A protein surface that mixes charged, polar and nonpolar groups poses a chemical problem. Covering its nonpolar parts is favorable, but each polar group covered along with them loses water and needs a new partner. The surface here belongs to a stress-response A/B barrel domain-containing protein from land plants, and the candidate partner is a helical minibinder of 67 residues. All structures and binding effects described here are computed predictions; none is measured.

Target sequence: MAQENPKSVLKHVLLARFKPEISEEEVASLIAGYEALPQSIEAMKGFEWGTDVSVENLHQDFTHVFTSTFESPEGRDAYLVHPAHTAYANKLLPALDKVIVLDFHPKVVCHRS

Starting binder: SRIRRFLELMRRYFGERSFRVIVRERNLSDEEKYERLSEFARMVIPRRIRQGRVSEETEDLYEFLNQ

Predicted structure:
């Protein structure tokens, strides 16, 4: 049975599409800035990202996925108000023409080994 | 004072280390810290309450904000 544990992590997922005028070099620079945030923001316990490789044509034009891991909602809130996050968000968001953010506590249902 | 009580609730909410980083960088007065953090809390805390499974710290903040 899948069940949320009170101590379970919180995943913060950002789906993005960069504006067409943003160069590949600027995109790489923005991604590097995101990758650097965990060094400045203690609450960020994990970070991973990638580009869409889906094949069902259900991506809704999103191209990039960024996933941050926090130990609690309080940690995610500390991240949201952290000066380094605010400075970074002011650079990233203007470069995007589409963005979706979803936060969730993972539930694990798979029991195969 | 009311401001000091709020800042103490926020310190318990974020944890000491995170709270120090959040409030230290700007040389903010207690009033300025209150204004910034209360704006954030008024946006987020009611949402957290509606979602359920909240900590004592979250409930204490909610009660403070509704006084």
């Amino acid at each position: 049975m899948a069940q949320e544990n009170p101590k379970s992590v919180l995943k913060h997922v950002l789906l993005a599409r960069f504006k067409p005028e943003i160069s590949e070099e600027e995109v790489a620079s923005l991604i590097a800035g995101y990758e650097a945030l965990p060094q400045s923001i203690e609450a960020m316990k994990g970070f991973e990202w990638g580009t869409d490789v889906s094949v069902e044509n259900l991506h809704q034009d999103f191209t990039h996925v960024f996933t941050s891991t926090f130990e609690s909602p309080e940690g995610r809130d500390a991240y949201l108000v952290h000066p380094a996050h605010t400075a970074y968000a002011n650079k990233l968001l203007p470069a995007l023409d589409k963005v979706i953010v979803l936060d969730f506590h993972p539930k694990v249902v798979c029991h195969r080994s | 004072s009311r401001i000091r009580r709020f800042l103490e609730l926020m310190r318990r909410y974020f944890g000491e280390r995170s709270f120090r980083v959040i409030v230290r960088e700007r040389n903010l007065s207690d009033e300025e810290k209150y204004e910034r953090l209360s704006e954030f809390a008024r946006m987020v805390i009611p949402r957290r309450i509606r979602q359920g499974r909240v900590s004592e710290e979250t409930e204490d903040l909610y009660e403070f904000l509704n006084q």

The starting design, which has no reliably modelled position on the target, is the first incumbent. Each trial alters the incumbent, the best design so far, and is compared with it.

## Trial 1: positions 53 and 58

The variant with tyrosine in place of Arg53, in a binder loop, and asparagine in place of Thr58, in helix 4, is thought to be less able to bind the target. Neither design docks convincingly, so there are no contacts to explain the decline. Both changes are dropped.

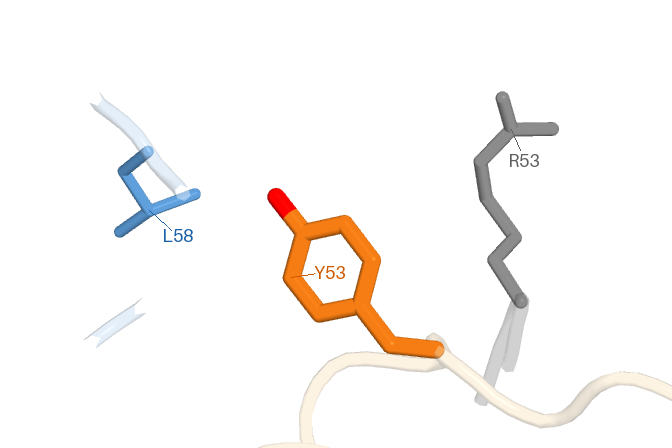
Tyrosine in place of Arg53 near target Leu58, with the old binder laid onto the new pose; in close-ups, old side chains are gray, new ones orange and target residues blue. Here and below, any dashes link polar atoms that lie close in one sampled model; the discussion ignores those that don't recur across predictions.

## Trial 2: position 40

Arginine in place of Phe40, in helix 3, appears to impair predicted binding. An aromatic ring gives way to a flexible, positively charged side chain, but the placement is uncertain before and after, and the cause stays open. Phe40 remains.

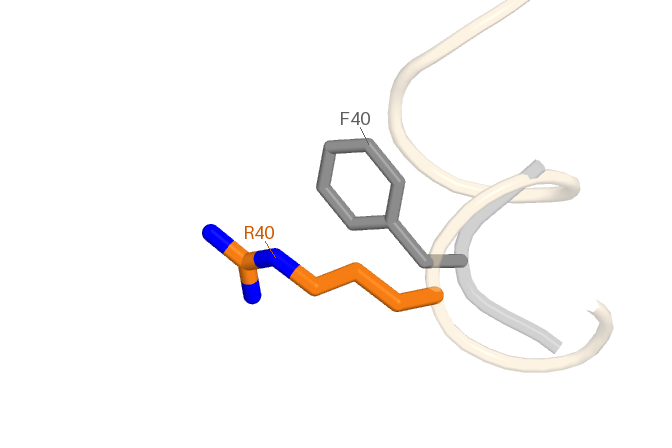
Arginine in place of Phe40, with the old binder laid onto the new pose and no target residue near enough to draw.

## Trial 3: position 21

With serine in place of Val21, in helix 2, the binder is expected to show far stronger binding than the incumbent. A well-defined complex emerges, in which Ser21 forms a hydrogen bond to His82, in a target loop. Valine's side chain cannot make such a bond, so a small hydroxyl group plausibly suits this polar spot better. The Ser21 design becomes the incumbent.

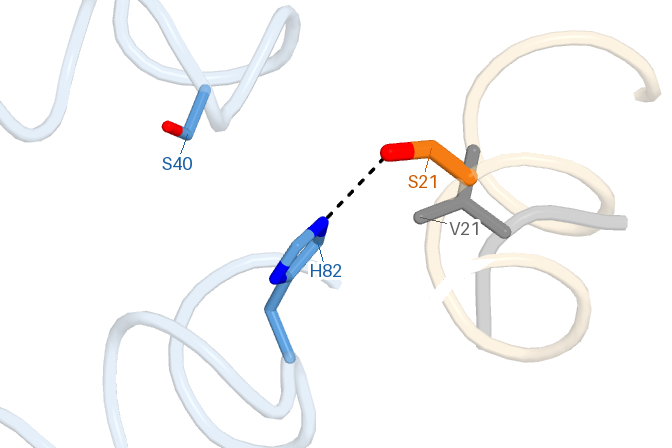
Serine in place of Val21, with target Ser40 and His82.

## Trial 4: positions 25 and 40

Tryptophan in place of Glu25, together with glutamate in place of Phe40, is predicted to make the binder stick much less tightly. In the incumbent, Glu25 of helix 2 only grazes target His82, Pro83 and Ala84, while Phe40 lies against Asp77, Leu80 and Val81 on a target helix. The variant has no dependable docking position. A carboxylate near Asp77 and two nonpolar side chains seems a poor match, although the bulky tryptophan could also be responsible. Neither change is kept.

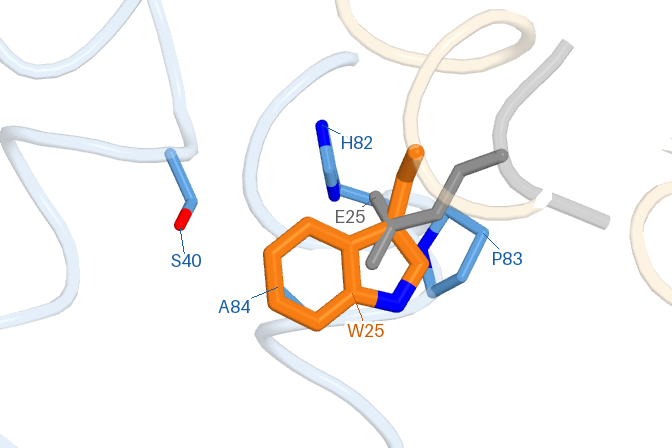
Tryptophan in place of Glu25, with target Ser40, His82, Pro83 and Ala84.

## Trial 5: positions 22 and 37

Valine in place of Ile22 and isoleucine in place of Leu37 are together thought to leave the binder far less able to bind. Ile22, in helix 2, rests on target Ala78, Val81 and His82, and Leu37, in helix 3, also meets Val81. After the changes, the complex is no longer well defined. One removes a carbon and the other moves a branch, which suggests that shape matters around Val81, though their effects cannot be separated. The incumbent stands.

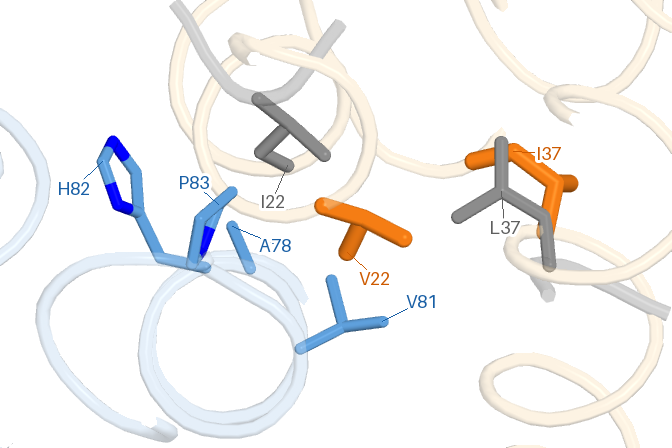
Valine in place of Ile22 and isoleucine in place of Leu37, laid onto the earlier pose beside target Ala78, Val81, His82 and Pro83.

## Trial 6: position 25

Aspartate in place of Glu25 appears to impair modelled binding severely. The charge is unchanged, yet the binder loses its settled position. Glu25's faint contact with target His82, Pro83 and Ala84 does not explain so large an effect. Aspartate's lower tendency to form helices is one possible cause. Glu25 stays.

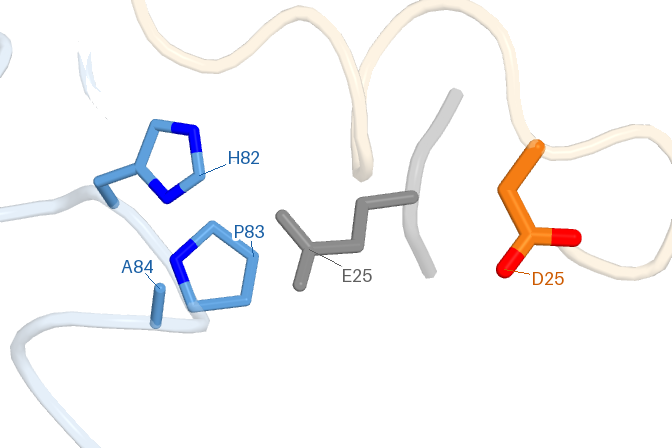
Aspartate in place of Glu25, laid onto the earlier pose beside target His82, Pro83 and Ala84.

## Trial 7: positions 14 and 17

The variant with methionine in place of Phe14 and histidine in place of Arg17 is expected to show much weaker binding than the incumbent. Phe14, in helix 1, covers target Asp77, Ala78 and Val81. Arg17, in helix 2, lies along target Glu42 and forms a salt bridge with it. No trustworthy arrangement remains in the variant. Methionine lacks the flat ring, and histidine is shorter than arginine and mostly uncharged, so either could account for the loss. Both are discarded.

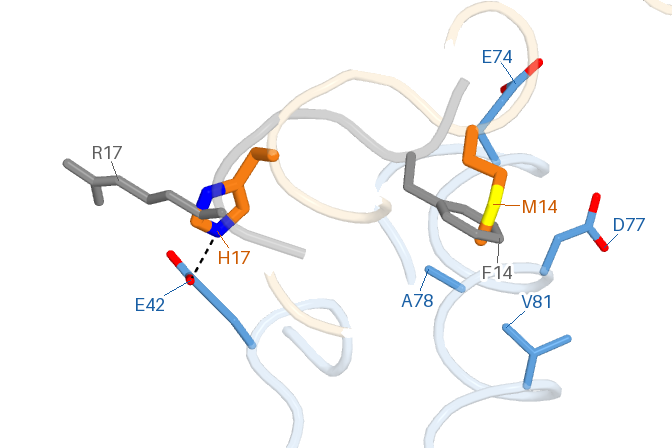
Methionine in place of Phe14 and histidine in place of Arg17, with target Glu42, Glu74, Asp77, Ala78 and Val81.

## Trial 8: position 13

Put simply, alanine in place of Tyr13 makes the binder stick far less tightly in the prediction. This helix 1 tyrosine sits against target Glu74 and Asp77 and hydrogen-bonds to Asp77. With alanine, the docking becomes uncertain. Tyrosine probably suits this acidic patch because it covers surface while giving a carboxylate a partner, but removing ring and hydroxyl together cannot show which matters more. Tyr13 is retained.

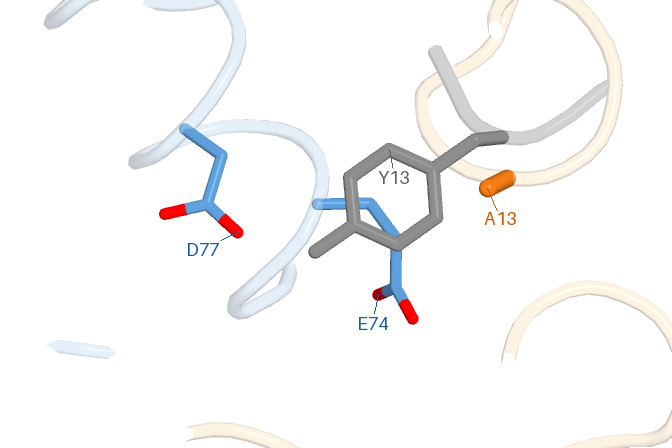
Alanine in place of Tyr13, laid onto the earlier pose beside target Glu74 and Asp77.

## Trial 9: position 44

Leucine in place of Val44, in helix 3, is thought to leave the binder less able to bind. Valine just brushes target Asp77, whereas leucine presses against it, and elsewhere the salt bridge between binder Arg17 and target Glu42 disappears. The added contact brings hydrocarbon up to a charged group, which may be poor compensation for a lost ion pair. Val44 stays.

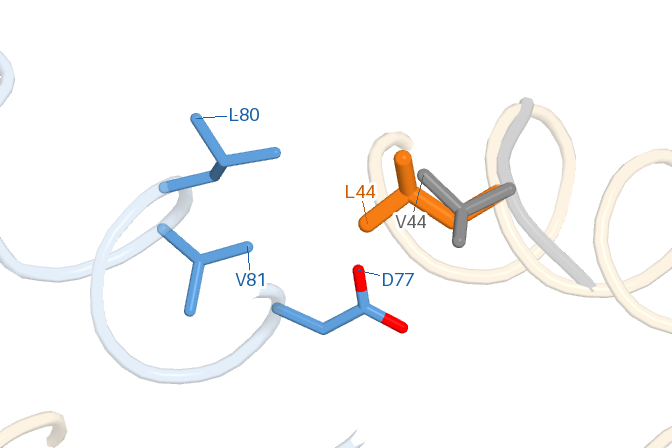
Leucine in place of Val44, with target Asp77, Leu80 and Val81.

## Trial 10: position 21

Alanine in place of Ser21 appears to reduce computed binding sharply. The hydrogen bond to target His82 is gone, and the binder docks differently, with Ala21 against target Glu74. Alanine is essentially serine without its hydroxyl, so the benefit of replacing valine probably comes from hydrogen bonding and not merely from smaller size. The incumbent keeps Ser21.

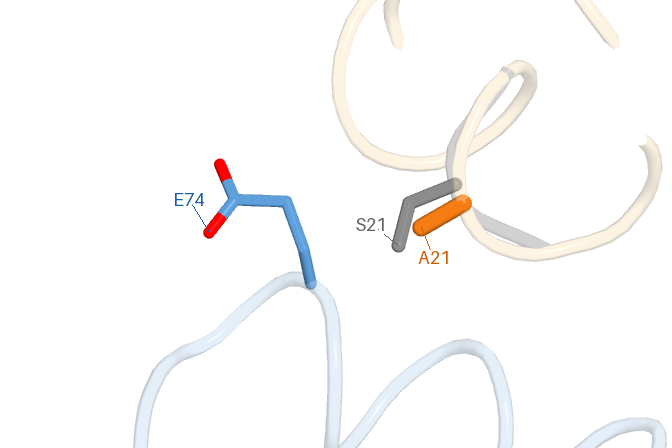
Alanine in place of Ser21 near target Glu74, with the old binder laid onto the new pose.

## Trial 11: position 44

With proline in place of Val44, the binder is predicted to show far weaker binding than the incumbent. Valine has only a marginal contact with target Asp77 to lose, yet the variant finds no clear placement. Proline cannot donate a backbone hydrogen bond and may distort helix 3, which also carries Leu37 and Phe40. The change is rejected.

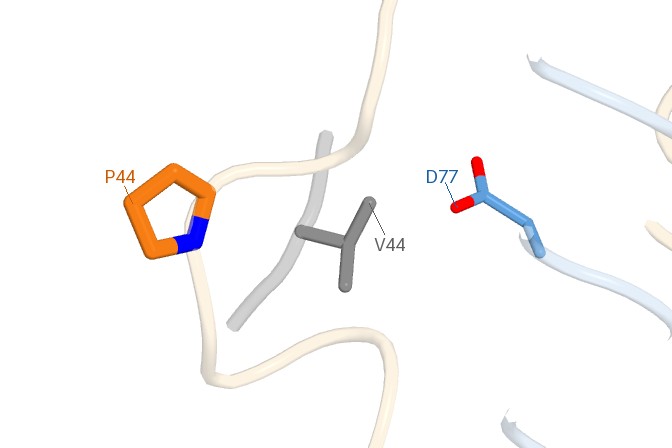
Proline in place of Val44, laid onto the earlier pose beside target Asp77.

## Trial 12: positions 21 and 36

Asparagine in place of Ser21, with phenylalanine in place of Arg36, is predicted to make the binder stick more tightly. Where serine bonds only to target His82, Asn21 hydrogen-bonds to that histidine through both side chain and backbone. It also bonds to the backbone of target Ser40 and Glu42 and rests against Glu42. In helix 3, Arg36 has no consistent target contact, while Phe36 joins the residues around Val81.

An amide can both donate and accept hydrogen bonds, which plausibly lets it link these two stretches of the target, and the new ring extends the nonpolar cover. Neither change is tested alone, so the credit belongs to the pair. Both carry forward in the new incumbent.

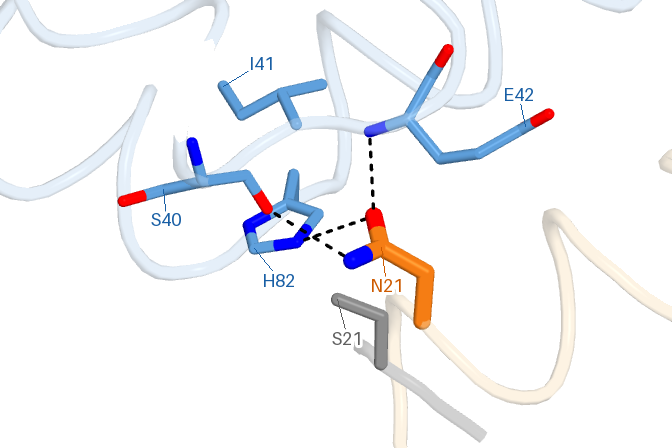
Asparagine in place of Ser21, with target Ser40, Ile41, Glu42 and His82.

## Trial 13: positions 37 and 40

The variant with isoleucine in place of Leu37 and histidine in place of Phe40 is thought to be much less able to bind. Both original residues touch target Val81, with Phe40 also reaching Asp77 and Leu80, and the altered binder cannot be placed with confidence. Histidine keeps a ring, but a smaller, more polar one. Isoleucine at 37 again accompanies a large decline, though never on its own, so the cause is unresolved. The incumbent is unchanged.

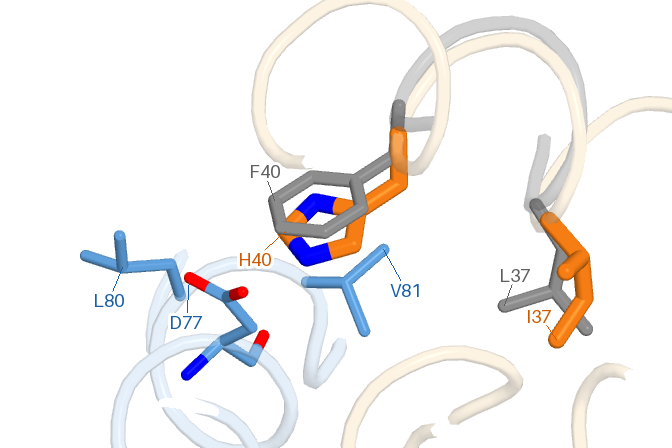
Histidine in place of Phe40 and isoleucine in place of Leu37, laid onto the earlier pose beside target Asp77, Leu80 and Val81.

## Trial 14: positions 17 and 40

Asparagine in place of Arg17 and isoleucine in place of Phe40 appear to impair predicted binding greatly. Asn17 scarcely reaches target Glu42 and has no charge for a salt bridge. Ile40 keeps contact with target Val81 but not Asp77 or Leu80. Binder Val44 now meets Asp77, while Phe36 and Leu37 both leave Val81. The shorter side chains seem to weaken two parts of the interface at once, in unknown proportions. Neither is adopted.

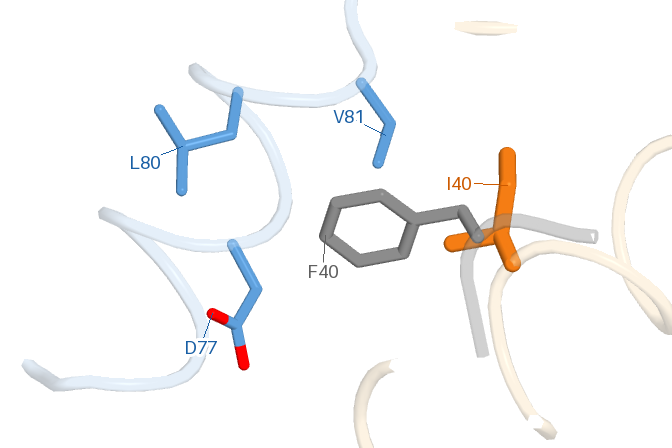
Isoleucine in place of Phe40, with target Asp77, Leu80 and Val81.

## Trial 15: position 26

With tryptophan in place of Arg26, in helix 2, binding is expected to be far weaker than the incumbent's. Arginine lies against target Pro83, and tryptophan touches both Pro83 and Val81. However, binder Leu37 loses Val81, and Asn21 loses its backbone hydrogen bond to target His82. The large, rigid ring seems to gain its contact by displacing more useful ones. Arg26 remains.

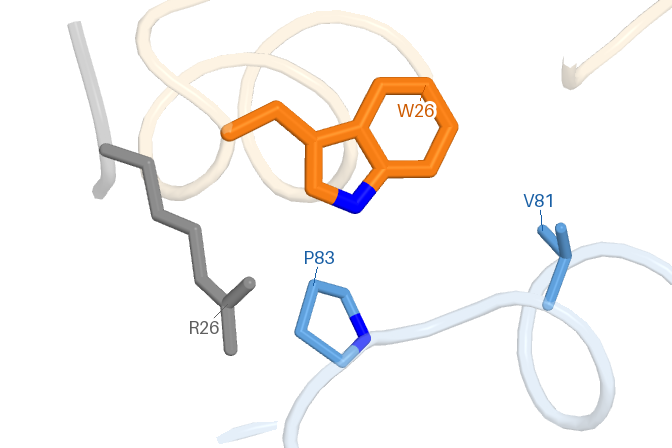
Tryptophan in place of Arg26, with target Val81 and Pro83.

## Trial 16: position 55

In the model, glutamate in place of Ser55 makes the binder stick much less tightly. From its loop, Ser55 hydrogen-bonds to target Glu74, whereas the variant has no reliable docked position. The likely reason is that a hydrogen-bond donor is replaced by a negative charge facing another negative charge. Ser55 is kept.

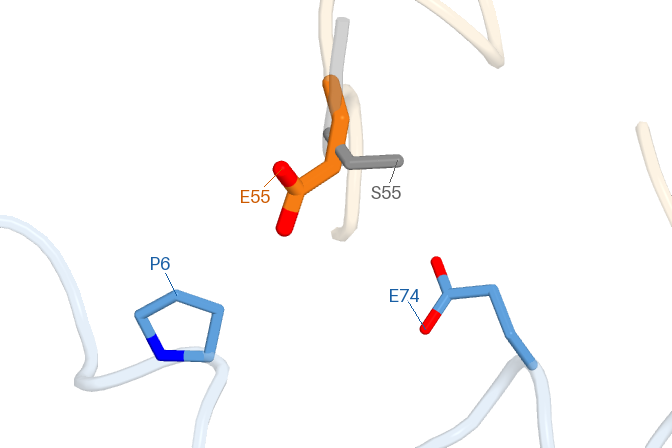
Glutamate in place of Ser55, laid onto the earlier pose beside target Pro6 and Glu74.

## Trial 17: position 40

Lysine in place of Phe40 is thought to leave the binder far less able to bind. The binder shifts, and Lys40 touches target Val81 but neither Leu80 nor Asp77, with which it might have paired. Phe36 and Leu37 lose Val81 too. The shift does end a close approach between the like charges of binder Arg48 and target Arg76, evidently without making up the loss. This single change suggests that the broad nonpolar ring helps seat its neighbors. Phe40 stays.

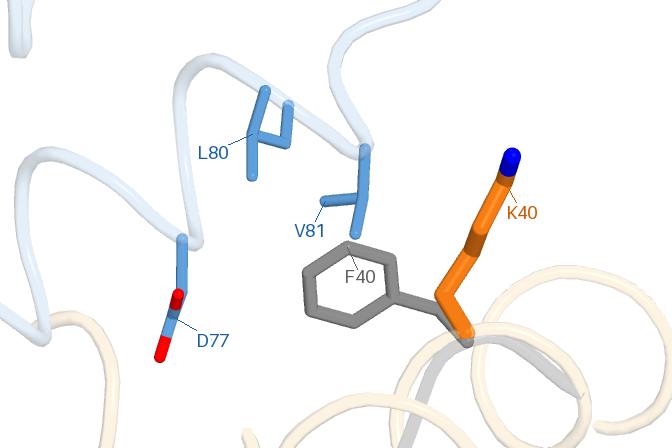
Lysine in place of Phe40, with target Asp77, Leu80 and Val81.

## The overall best design

The best design comes from trial 12 and carries asparagine in place of Val21 and phenylalanine in place of Arg36. Its interface is modelled with confidence, and its predicted binding is far better than the starting design's.

Final binder: SRIRRFLELMRRYFGERSFRNIVRERNLSDEEKYEFLSEFARMVIPRRIRQGRVSEETEDLYEFLNQ

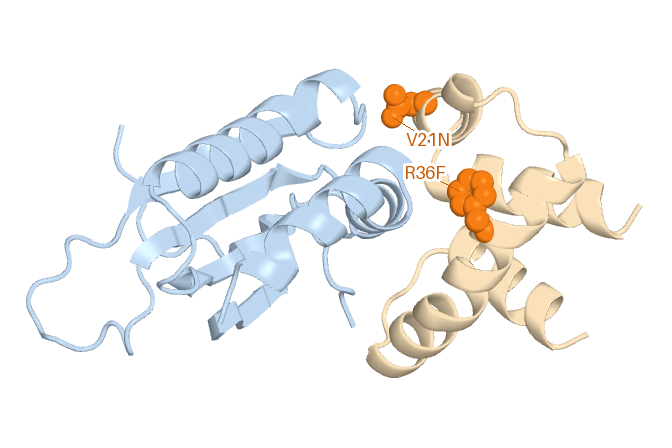
The whole final complex, with the target pale blue, the binder pale orange and the side chains that differ from the start as orange spheres.

## What the target wants

The predictions favor closely fitted nonpolar side chains around target Val81 and its neighbors Ala78 and Leu80, supplied by binder Phe14, Ile22, Phe36, Leu37 and Phe40. The evidence is strongest for phenylalanine at 40, since the others are changed only in pairs. Beside this cluster, position 21 needs a hydrogen-bonding side chain for target His82: serine serves, and asparagine, in the Phe36 design, also reaches the backbone of target Ser40 and Glu42.

The target's acidic residues appear to want donors and positive charges. Binder Arg17 and Ser18 meet Glu42, Tyr13 bonds to Asp77, and Ser55 bonds to Glu74. Binder Arg48 lies on Pro73 and forms salt bridges with Glu74 and Asp77, although it also sits near target Arg76. Neither Ser18 nor Arg48 is varied, so their value is inferred from contacts alone.

The predictions disfavor valine or alanine at binder position 21, alanine at 13, charge at 40, glutamate at 55 and proline at 44. They also caution against leucine at 44 and tryptophan at 26, which add contact while costing existing interactions, and against shortening Glu25 to aspartate, even though that position hardly meets the target.